# Shaping a nanobody against a fungal thioesterase domain

The target is a fungal thioesterase domain-containing protein: MPRLVFLVQNRLGSVHGGLLATVVDMGGSLALASKGLFATGVSTDINISYISGAKQNEIISVDARCDKLGKTLAFTSVEMTCNGKLVALGRHNKFVAQAYSHPENEIGKK

The starting binder is a nanobody: QVQLQESGGGLVQAGGSLRLSCAASGSSVSGAYMGWYRQAPGKQREFVAISHRGIDMYAGSVKGRFTISRDNAKNTVYLQMNSLEPEDTAVYYCNVRTQYGDYWGQGTQVTVSA

The two are predicted to dock like this:
């Protein structure tokens, strides 16, 4: 299963809903980019479960996975941890039908 | 519409440093995601770093060596690259994502020699 792991530094204070929404939004898009879909498309659903907090300047490890990349819809999952502790879980689904023809994309003709 | 111009690439010895700049024109990008991807010969383009609203996101392979920063007044994003390794050799692309679309620069070559 393709995974993208990356790290987040929050300079603005404790981990809050806006930060988590940003990470789930970008994480889903980056998971699709790791499969070559760099211009992705329109989000159809973003869902975030807030599990625990993290403090300013702590490093959040983000594991973003493309669970399915279909012809019309893509489904991604985002897991956020800090020091092994689960911080948040996210799901980010996108409408991708028109994205396959975008000139910036490397994956494609399927 | 946003137009992007990268600069700062070049040839550097392993262990060295470079600073990439990407200036955006055409509209303000203060609310946008701004960042960097790279593509090595024969490899797929990969994420390096992205900054949005004070949140910096890094690929694990560059965290601690690379630092992204922004100057919103100049519509510019920077990538400070330290402790460079030959595997960092790639074309580095600036990317801006707004509510209106994704924009990409033409790329700047970074070559790290042993």
């Amino acid at each position: 299963m393709p995974r993208l792991v990356f790290l987040v530094q929050n300079r603005l204070g404790s981990v809050h809903g806006g930060l988590l929404a940003t990470v789930v939004d970008m994480g889903g898009s980056l998971a699709l980019a790791s499969k070559g879909l760099f211009a992705t498309g329109v989000s159809t659903d973003i869902n975030i479960s807030y599990i625990s907090g993290a403090k300013q300047n702590e490093i959040i490890s983000v594991d973003a996975r493309c669970d399915k990349l279909g012809k019309t819809l893509a489904f991604t999952s985002v897991e956020m941890t800090c020091n092994g502790k689960l911080v948040a879980l996210g799901r980010h689904n996108k409408f991708v039908a028109q994205a396959y023809s975008h000139p910036e994309n490397e994956i494609g003709k399927k | 519409q946003v137009q992007l111009q990268e600069s700062g690439g070049g040839l550097v010895q392993a262990g060295g440093s470079l600073r990439l700049s990407c200036a955006a024109s055409g509209s303000s990008v203060s609310g946008a995601y701004m960042g960097w991807y790279r593509q090595a010969p024969g490899k797929q383009r990969e994420f390096v770093a992205i900054s949005h609203r004070g949140i910096d996101m890094y690929a694990g392979s560059v965290k601690g060596r690379f630092t992204i920063s922004r100057d919103n007044a100049k519509n510019t994003v920077y990538l400070q690259m330290n402790s460079l390794e030959p595997e960092d050799t790639a074309v580095y692309y600036c990317n801006v994502r707004t509510q209106y679309g994704d924009y990409w620069g033409q790329g700047t070559q970074v070559t790290v020699s042993a």

The site spans a target strand from Leu4 to Gln9, the loop from Asn10 to Leu12, a helix face from Leu19 to Leu30, and a flank around Phe38 and Glu104. The nanobody's second binding loop, CDR2, runs along the strand, while its framework reaches the flank. Numbering is sequential along each chain, with no antibody scheme.

All structures and outcomes here come from computation, not experiment. Every swap is made in the binder, and each design is compared with the parent sequence, the best one so far.

## CDR2 along the target strand

The first design combines p.Gly54Val, p.Ile55Leu, p.Tyr58Ile and p.Ala59Ile. The old Gly54 and Ala59 only graze the target, Ile55 rests on target Leu19 and Thr22, and Tyr58 pairs its backbone with target Leu7. Would these swaps be expected to raise or lower binding? Raise it, most likely, and this becomes the parent sequence.

Val54 meets target Leu12 and bonds to Arg11 backbone to backbone, Leu55 adds target Val8 and Asn10, Ile58 keeps the pairing, and Ile59 reaches target Leu4. Broader nonpolar burial plausibly outweighs a lost salt bridge from binder Arg97 to target Asp25, though no single swap can be credited.

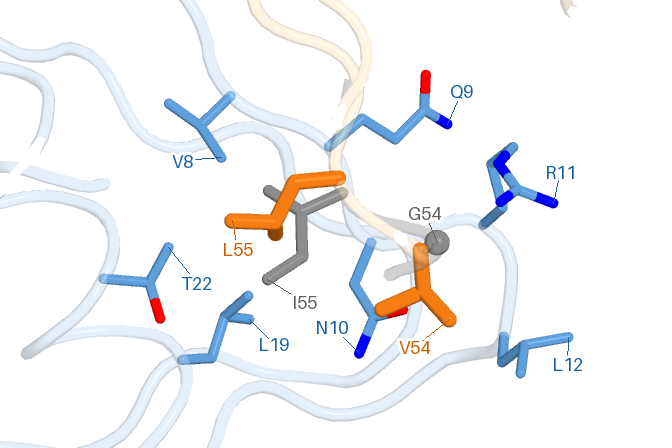
Swaps p.Ile55Leu and p.Gly54Val near target Val8, Asn10, Leu12 and Leu19, with old side chains gray, new ones orange and target residues blue. These views use one predicted model apiece and draw its polar contacts as dashes; the text follows the consensus of the predictions, so the two can differ.

Binder Asp56 pairs its backbone with target Gln9 and forms a salt bridge with target Arg11. What's the verdict on p.Asp56Asn? Unfavorable: weaker predicted binding. The neutral amide keeps the backbone bond but loses both the bridge and the packing against Arg11, which probably explains the decline.

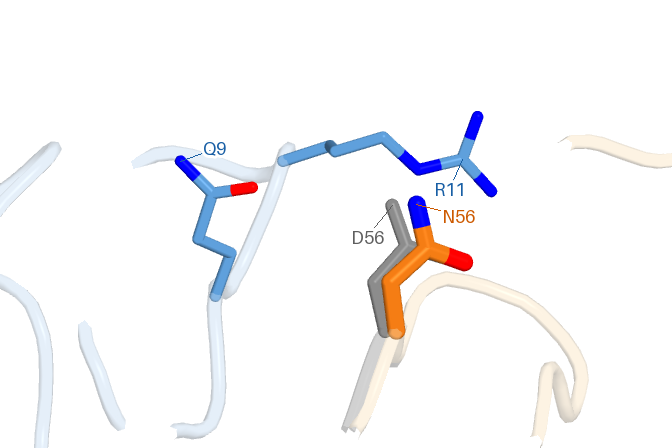
Swap p.Asp56Asn beside target Gln9 and Arg11.

Binder Arg53 makes a hydrogen bond involving backbone with target Arg11. Is the p.Arg53Thr design worse at binding than the parent sequence? No, they're predicted to be comparable, and the parent stays. Threonine has no lasting contact, so that bond seems to count for little.

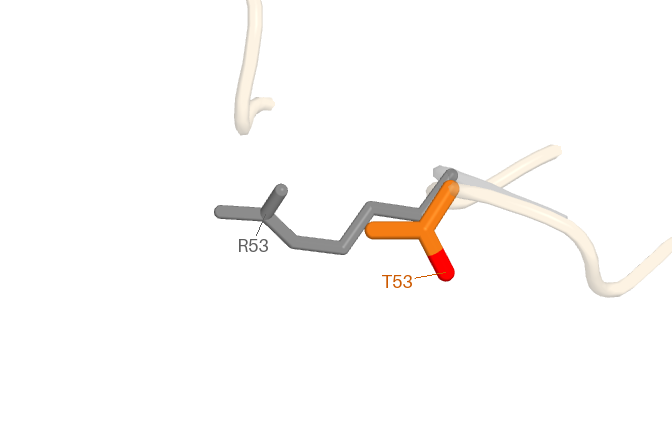
Swap p.Arg53Thr, with no target residue close enough to draw.

## Between the strand and the helix

Binder Tyr33 and Ile50 lean on target Met26, Ile59 covers target Leu4, and Arg97 bonds to the backbone of target Phe38. What do p.Tyr33His, p.Ile50Leu, p.Ile59Met and p.Arg97Phe together do to binding? They weaken it greatly in the model. His33 and Leu50 still reach Met26, but Met59 leaves Leu4 and Phe97 cannot offer arginine's hydrogen bond. Either loss may contribute.

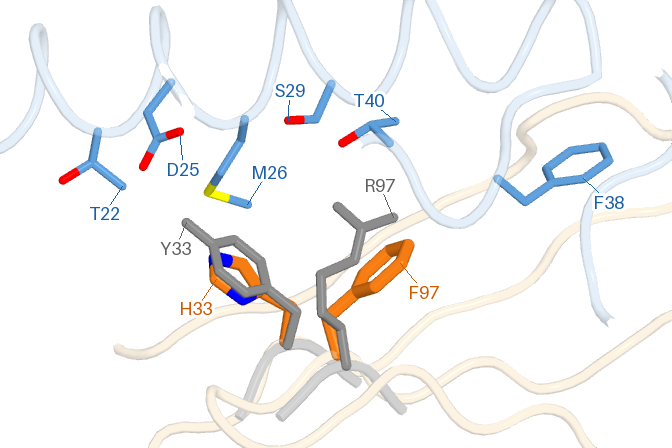
Swaps p.Tyr33His and p.Arg97Phe near target Asp25, Met26 and Phe38.

Binder Met57 sits among target Phe6, Val8 and Met26. If we introduce p.Met57Tyr, should we expect the binder to improve? Yes, improvement is expected, and the swap enters the parent sequence. Tyrosine touches the same three residues, so the contacts alone don't explain the gain. Its rigid ring may fill this nonpolar hollow more snugly than flexible methionine.

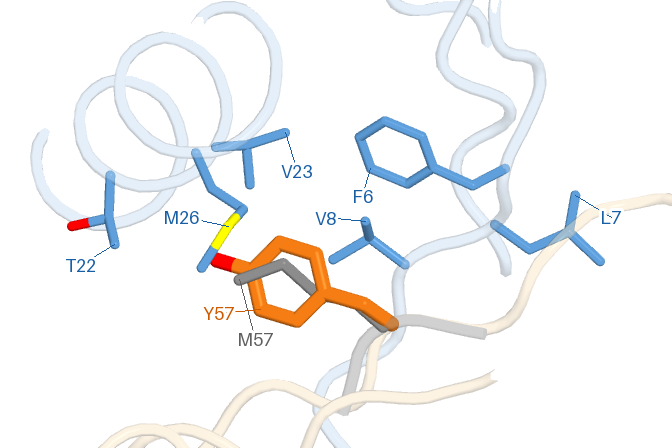
Swap p.Met57Tyr among target Phe6, Val8 and Met26.

Next come p.Asp56Thr, p.Tyr57Met and p.Ile59Phe, at positions touching target Gln9, the hollow and Leu4 respectively. Would they be expected to raise or lower binding? Lower it, most likely. Each keeps its partners, and binder Tyr33 and Tyr37 gain helix contacts, but binder Gly60 loses a backbone bond to target Val5. That loss and the return to methionine are both plausible costs.

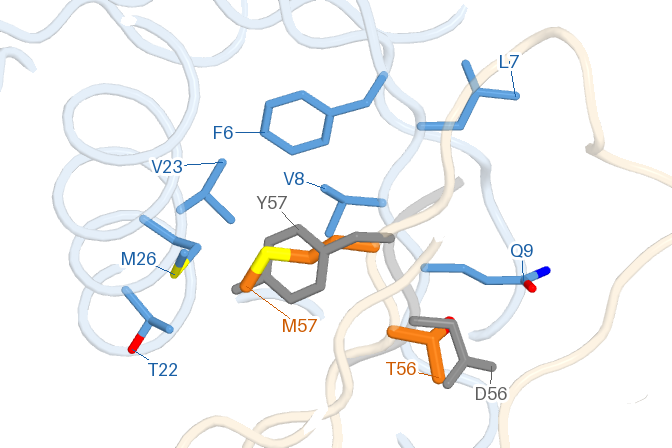
Swaps p.Tyr57Met and p.Asp56Thr near target Phe6, Val8, Gln9 and Met26.

Binder Leu55 spans target Val8, Asn10, Leu19 and Thr22, while Asp56 pairs with target Gln9 and Tyr57 fills the hollow. What's the verdict on p.Leu55Phe, p.Asp56Thr and p.Tyr57Phe? Very unfavorable: much weaker predicted binding. Thr56 and Phe57 keep their contacts, but Phe55 misses Val8, and binder Val54 leaves Asn10 and Leu19, where it lies in the parent. A ring at 55 may fit poorly, though the other swaps could share the blame.

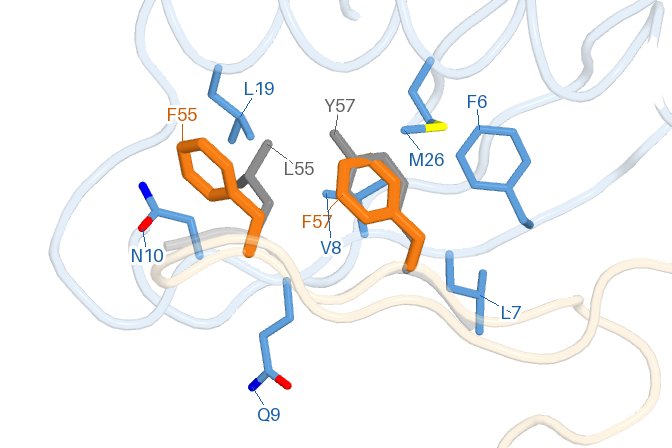
Swaps p.Leu55Phe and p.Tyr57Phe near target Phe6, Val8, Asn10 and Leu19.

Another design carries p.Val54Glu, p.Leu55Trp, p.Tyr57Trp and p.Asp102Trp. The old Val54 and Leu55 share target Asn10 and Leu19, Tyr57 occupies the hollow, and Asp102 brushes target Phe38. Is it worse at binding than the parent sequence? Yes, it is predicted to be worse.

Trp57 reaches more of the helix, and Trp102 lies on target Phe38 and Ala39. However, Glu54 leaves Asn10 and Leu19, Trp55 misses target Val8, and binder Ile50 loses target Met26. The added bulk may be displacing useful packing.

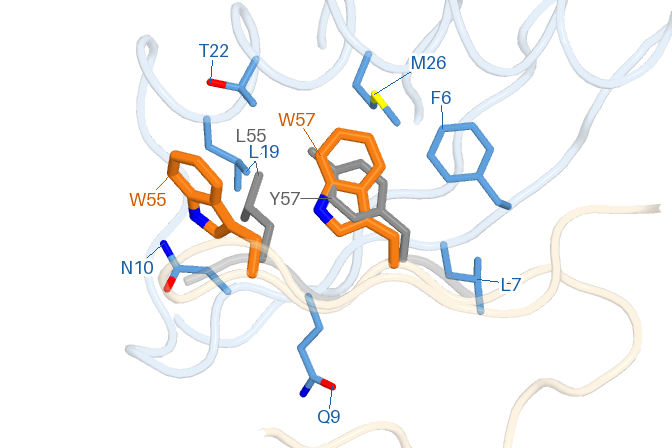
Swaps p.Tyr57Trp and p.Leu55Trp near target Phe6, Leu19, Thr22 and Met26.

## Around the Arg11 loop

In the current parent, binder Tyr33 rests on target Met26, Arg53 has no regular partner, and Asp56 holds only its backbone bond to target Gln9. What do p.Tyr33Arg, p.Arg53Gln and p.Asp56Trp do to binding? They strengthen it in the model, and all three join the parent sequence.

Arg33 stays on Met26, and Gln53 skims the helix. Trp56 keeps the backbone bond and lays its ring against target Gln9 and Arg11, while binder Ile68 gains a hydrogen bond to Arg11. Aromatic rings often pair well with arginine, making Trp56 a plausible contributor, but it is not tested alone.

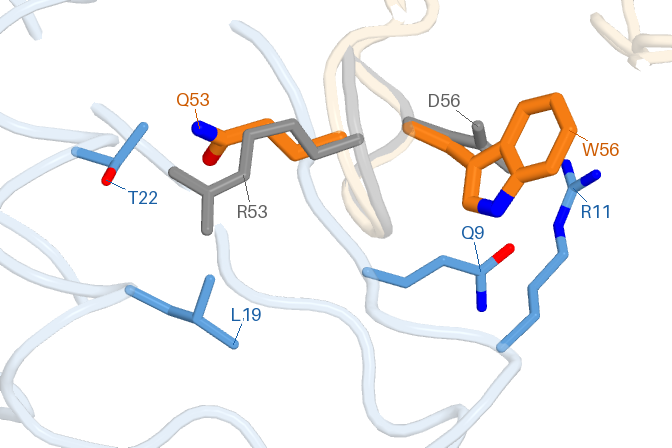
Swaps p.Asp56Trp and p.Arg53Gln near target Gln9, Arg11, Leu19 and Thr22.

Binder Gln53 lies just within reach of target Leu19 and Thr22. If we introduce p.Gln53Glu, should we expect improvement? No, expect no meaningful change, so glutamine stays. Glutamate finds no stable partner, again suggesting that this side chain matters little.

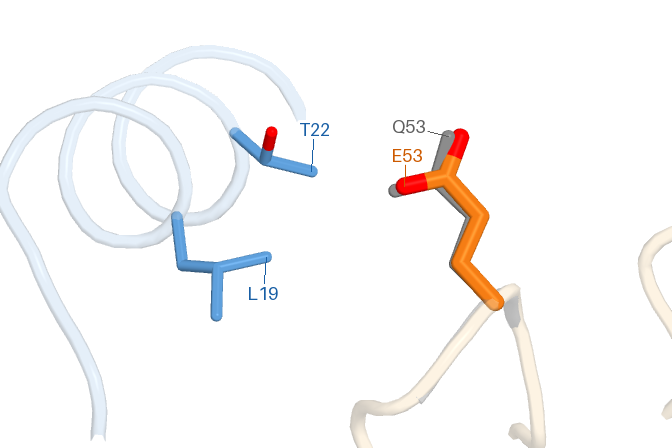
Swap p.Gln53Glu near target Leu19 and Thr22.

Now take p.Tyr57Asp, p.Ile58Thr, p.Ile59Leu and p.Asp102Tyr. In the parent, these positions meet the hollow and target Leu7, Leu4 and Glu104 respectively. Would the swaps be expected to raise or lower binding? Lower it, most likely by a wide margin.

The binder shifts position. Asp57 bridges to target Arg11 and takes over the pairing with Gln9, Leu59 takes over target Leu7, and Tyr102 moves onto target Phe38 and Ala39. The strand pairing appears to slip, perhaps because a charge cannot settle in the nonpolar hollow.

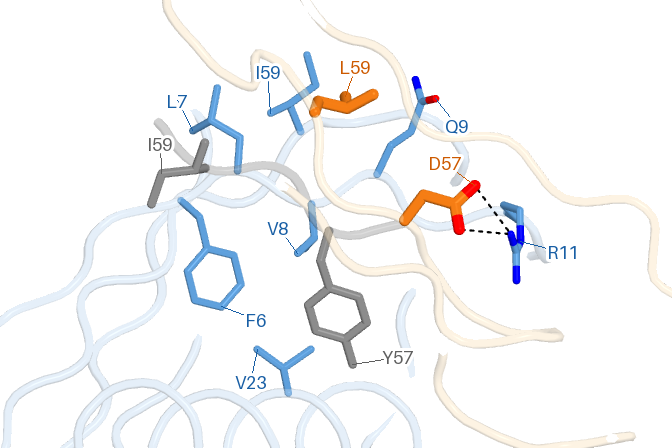
Swaps p.Tyr57Asp and p.Ile59Leu along target Phe6, Leu7, Gln9 and Arg11.

Binder Val54 nestles against target Asn10 and Leu19. What's the verdict on p.Val54Leu? Unfavorable: binding is predicted to weaken. Leucine meets target Arg11 and Leu12 instead, while binder His52 loses target Met26 and binder Ile68 loses its bond to Arg11. The longer side chain probably fits less well and disturbs the surrounding interface.

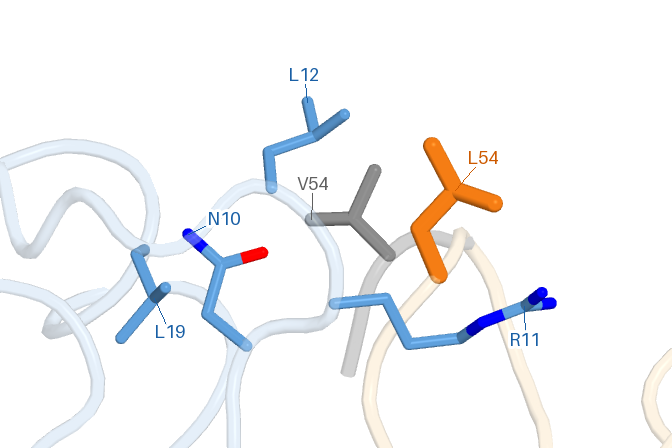
Swap p.Val54Leu among target Asn10, Arg11, Leu12 and Leu19.

Binder His52 touches target Met26, Trp56 covers target Gln9 and Arg11, Tyr57 fills the hollow, and Ile59 meets target Leu4. Is a design with p.His52Tyr, p.Trp56Asp, p.Tyr57Met and p.Ile59Ala worse at binding? Yes, worse by prediction. Tyr52 adds target Thr22 and Asp56 restores the salt bridge, but packing on Gln9 and Leu4 disappears, as does the bond from binder Ile68. These gains apparently cannot repay three reversions to starting residues.

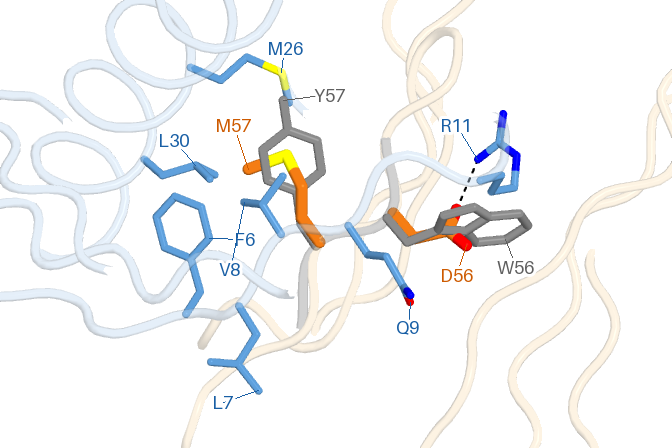
Swaps p.Tyr57Met and p.Trp56Asp near target Phe6, Gln9, Arg11 and Met26.

## The Glu104 flank and the helix face

Binder Asp102 hydrogen bonds with target Glu104, placing two negative charges close together. What does p.Asp102Ile do to binding? Nothing notable; predicted binding holds steady, and the parent is kept. Isoleucine lies against target Ala39 and Glu104, so relief from repulsion may simply offset the lost bond.

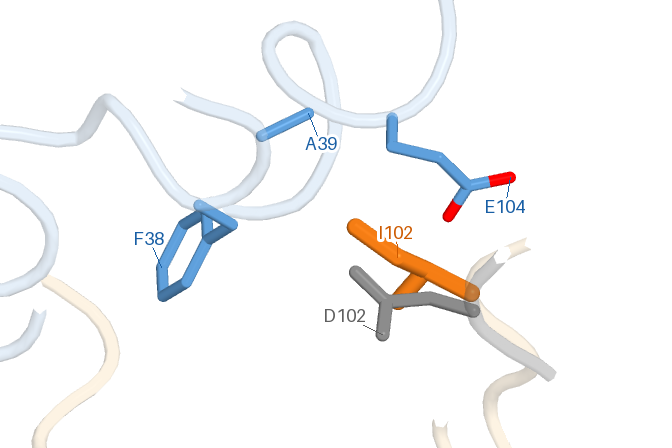
Swap p.Asp102Ile near target Phe38, Ala39 and Glu104.

Binder Arg33 and His52 both contact target Met26, Leu55 touches target Val8, Asn10 and Leu19, and Ile58 pairs with target Leu7. With p.Arg33Ser, p.His52Phe, p.Leu55Ile and p.Ile58Leu, should we expect improvement? No, expect a steep decline. Ser33 hardly reaches Met26, Phe52 moves to target Thr22, Ile55 loses Asn10, and Leu58 drops the strand pairing. Loosening helix and strand contacts together probably accounts for the size of the fall.

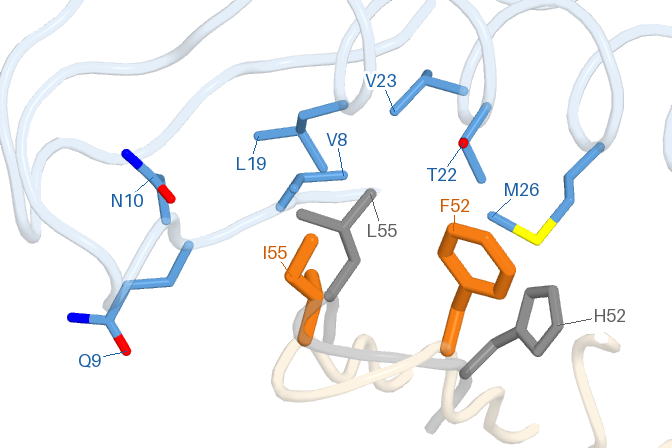
Swaps p.Leu55Ile and p.His52Phe near target Val8, Asn10, Thr22 and Met26.

Consider p.Arg33His, p.Tyr57Leu, p.Ile59Leu and p.Asp102Thr, where the old residues touch target Met26, the hollow, Leu4 and Glu104 respectively. Would these be expected to raise or lower binding? Lower it sharply, most likely. His33 and Leu57 keep their partners, but Leu59 only grazes Leu4, Thr102 loses the hydrogen bond, and binder Ile68 releases target Arg11. A looser fit at 57 and 59 is plausible, though these modest contact changes don't fully explain so large a drop.

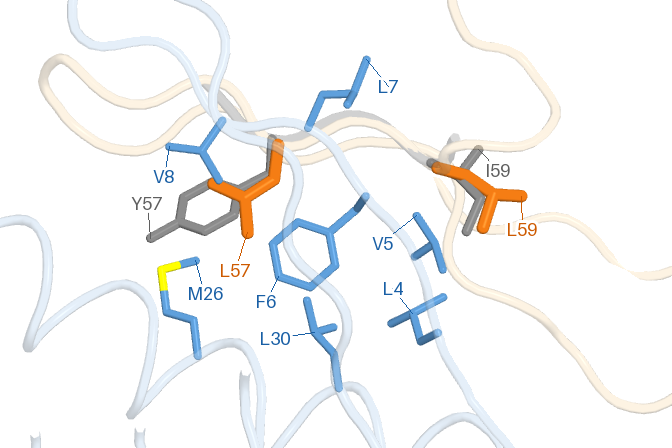
Swaps p.Tyr57Leu and p.Ile59Leu near target Leu4, Phe6, Val8 and Met26.

## What this target wants

The best design carries p.Tyr33Arg, p.Arg53Gln, p.Gly54Val, p.Ile55Leu, p.Asp56Trp, p.Met57Tyr, p.Tyr58Ile and p.Ala59Ile, and is predicted to bind far better than the start, with a confidently modelled interface: QVQLQESGGGLVQAGGSLRLSCAASGSSVSGARMGWYRQAPGKQREFVAISHQVLWYIIGSVKGRFTISRDNAKNTVYLQMNSLEPEDTAVYYCNVRTQYGDYWGQGTQVTVSA

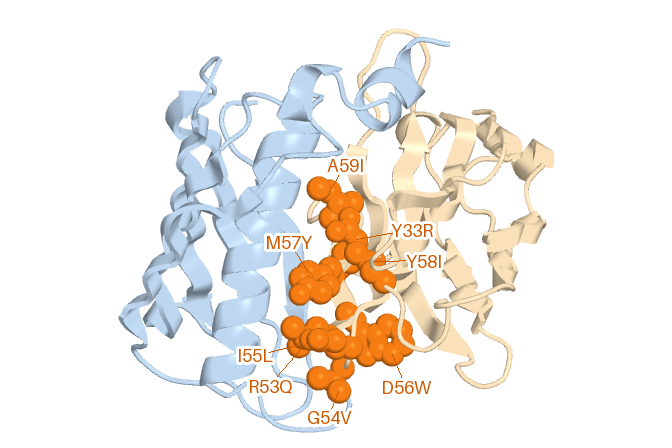
The whole final complex, with the target pale blue, the binder pale orange and side chains that differ from the start as orange spheres.

The predictions favor a binder whose backbone at 56, 58 and 60 pairs with target Gln9, Leu7 and Val5, with well-fitted side chains alongside. Single swaps support compact valine over leucine at 54, and tyrosine over methionine at 57 in the hollow of target Phe6, Val8 and Met26. Combined swaps suggest leucine at 55, isoleucine at 58, and isoleucine at 59 over target Leu4. Position 56 seems to need a side chain that engages target Arg11, as aspartate can and tryptophan does in the best design.

Around this core, binder Arg33, Ile50 and His52 cover target Met26, while the unchanged Tyr37, Arg45 and Phe47 meet the nonpolar surface of target Phe38, Leu30 and Phe6. Binder position 53 tolerates varied polar residues, and 102 accepts isoleucine as readily as aspartate. The predictions argue against charge at 57, large rings at 55 and anything that breaks the strand pairing, though those warnings all rest on combined swaps.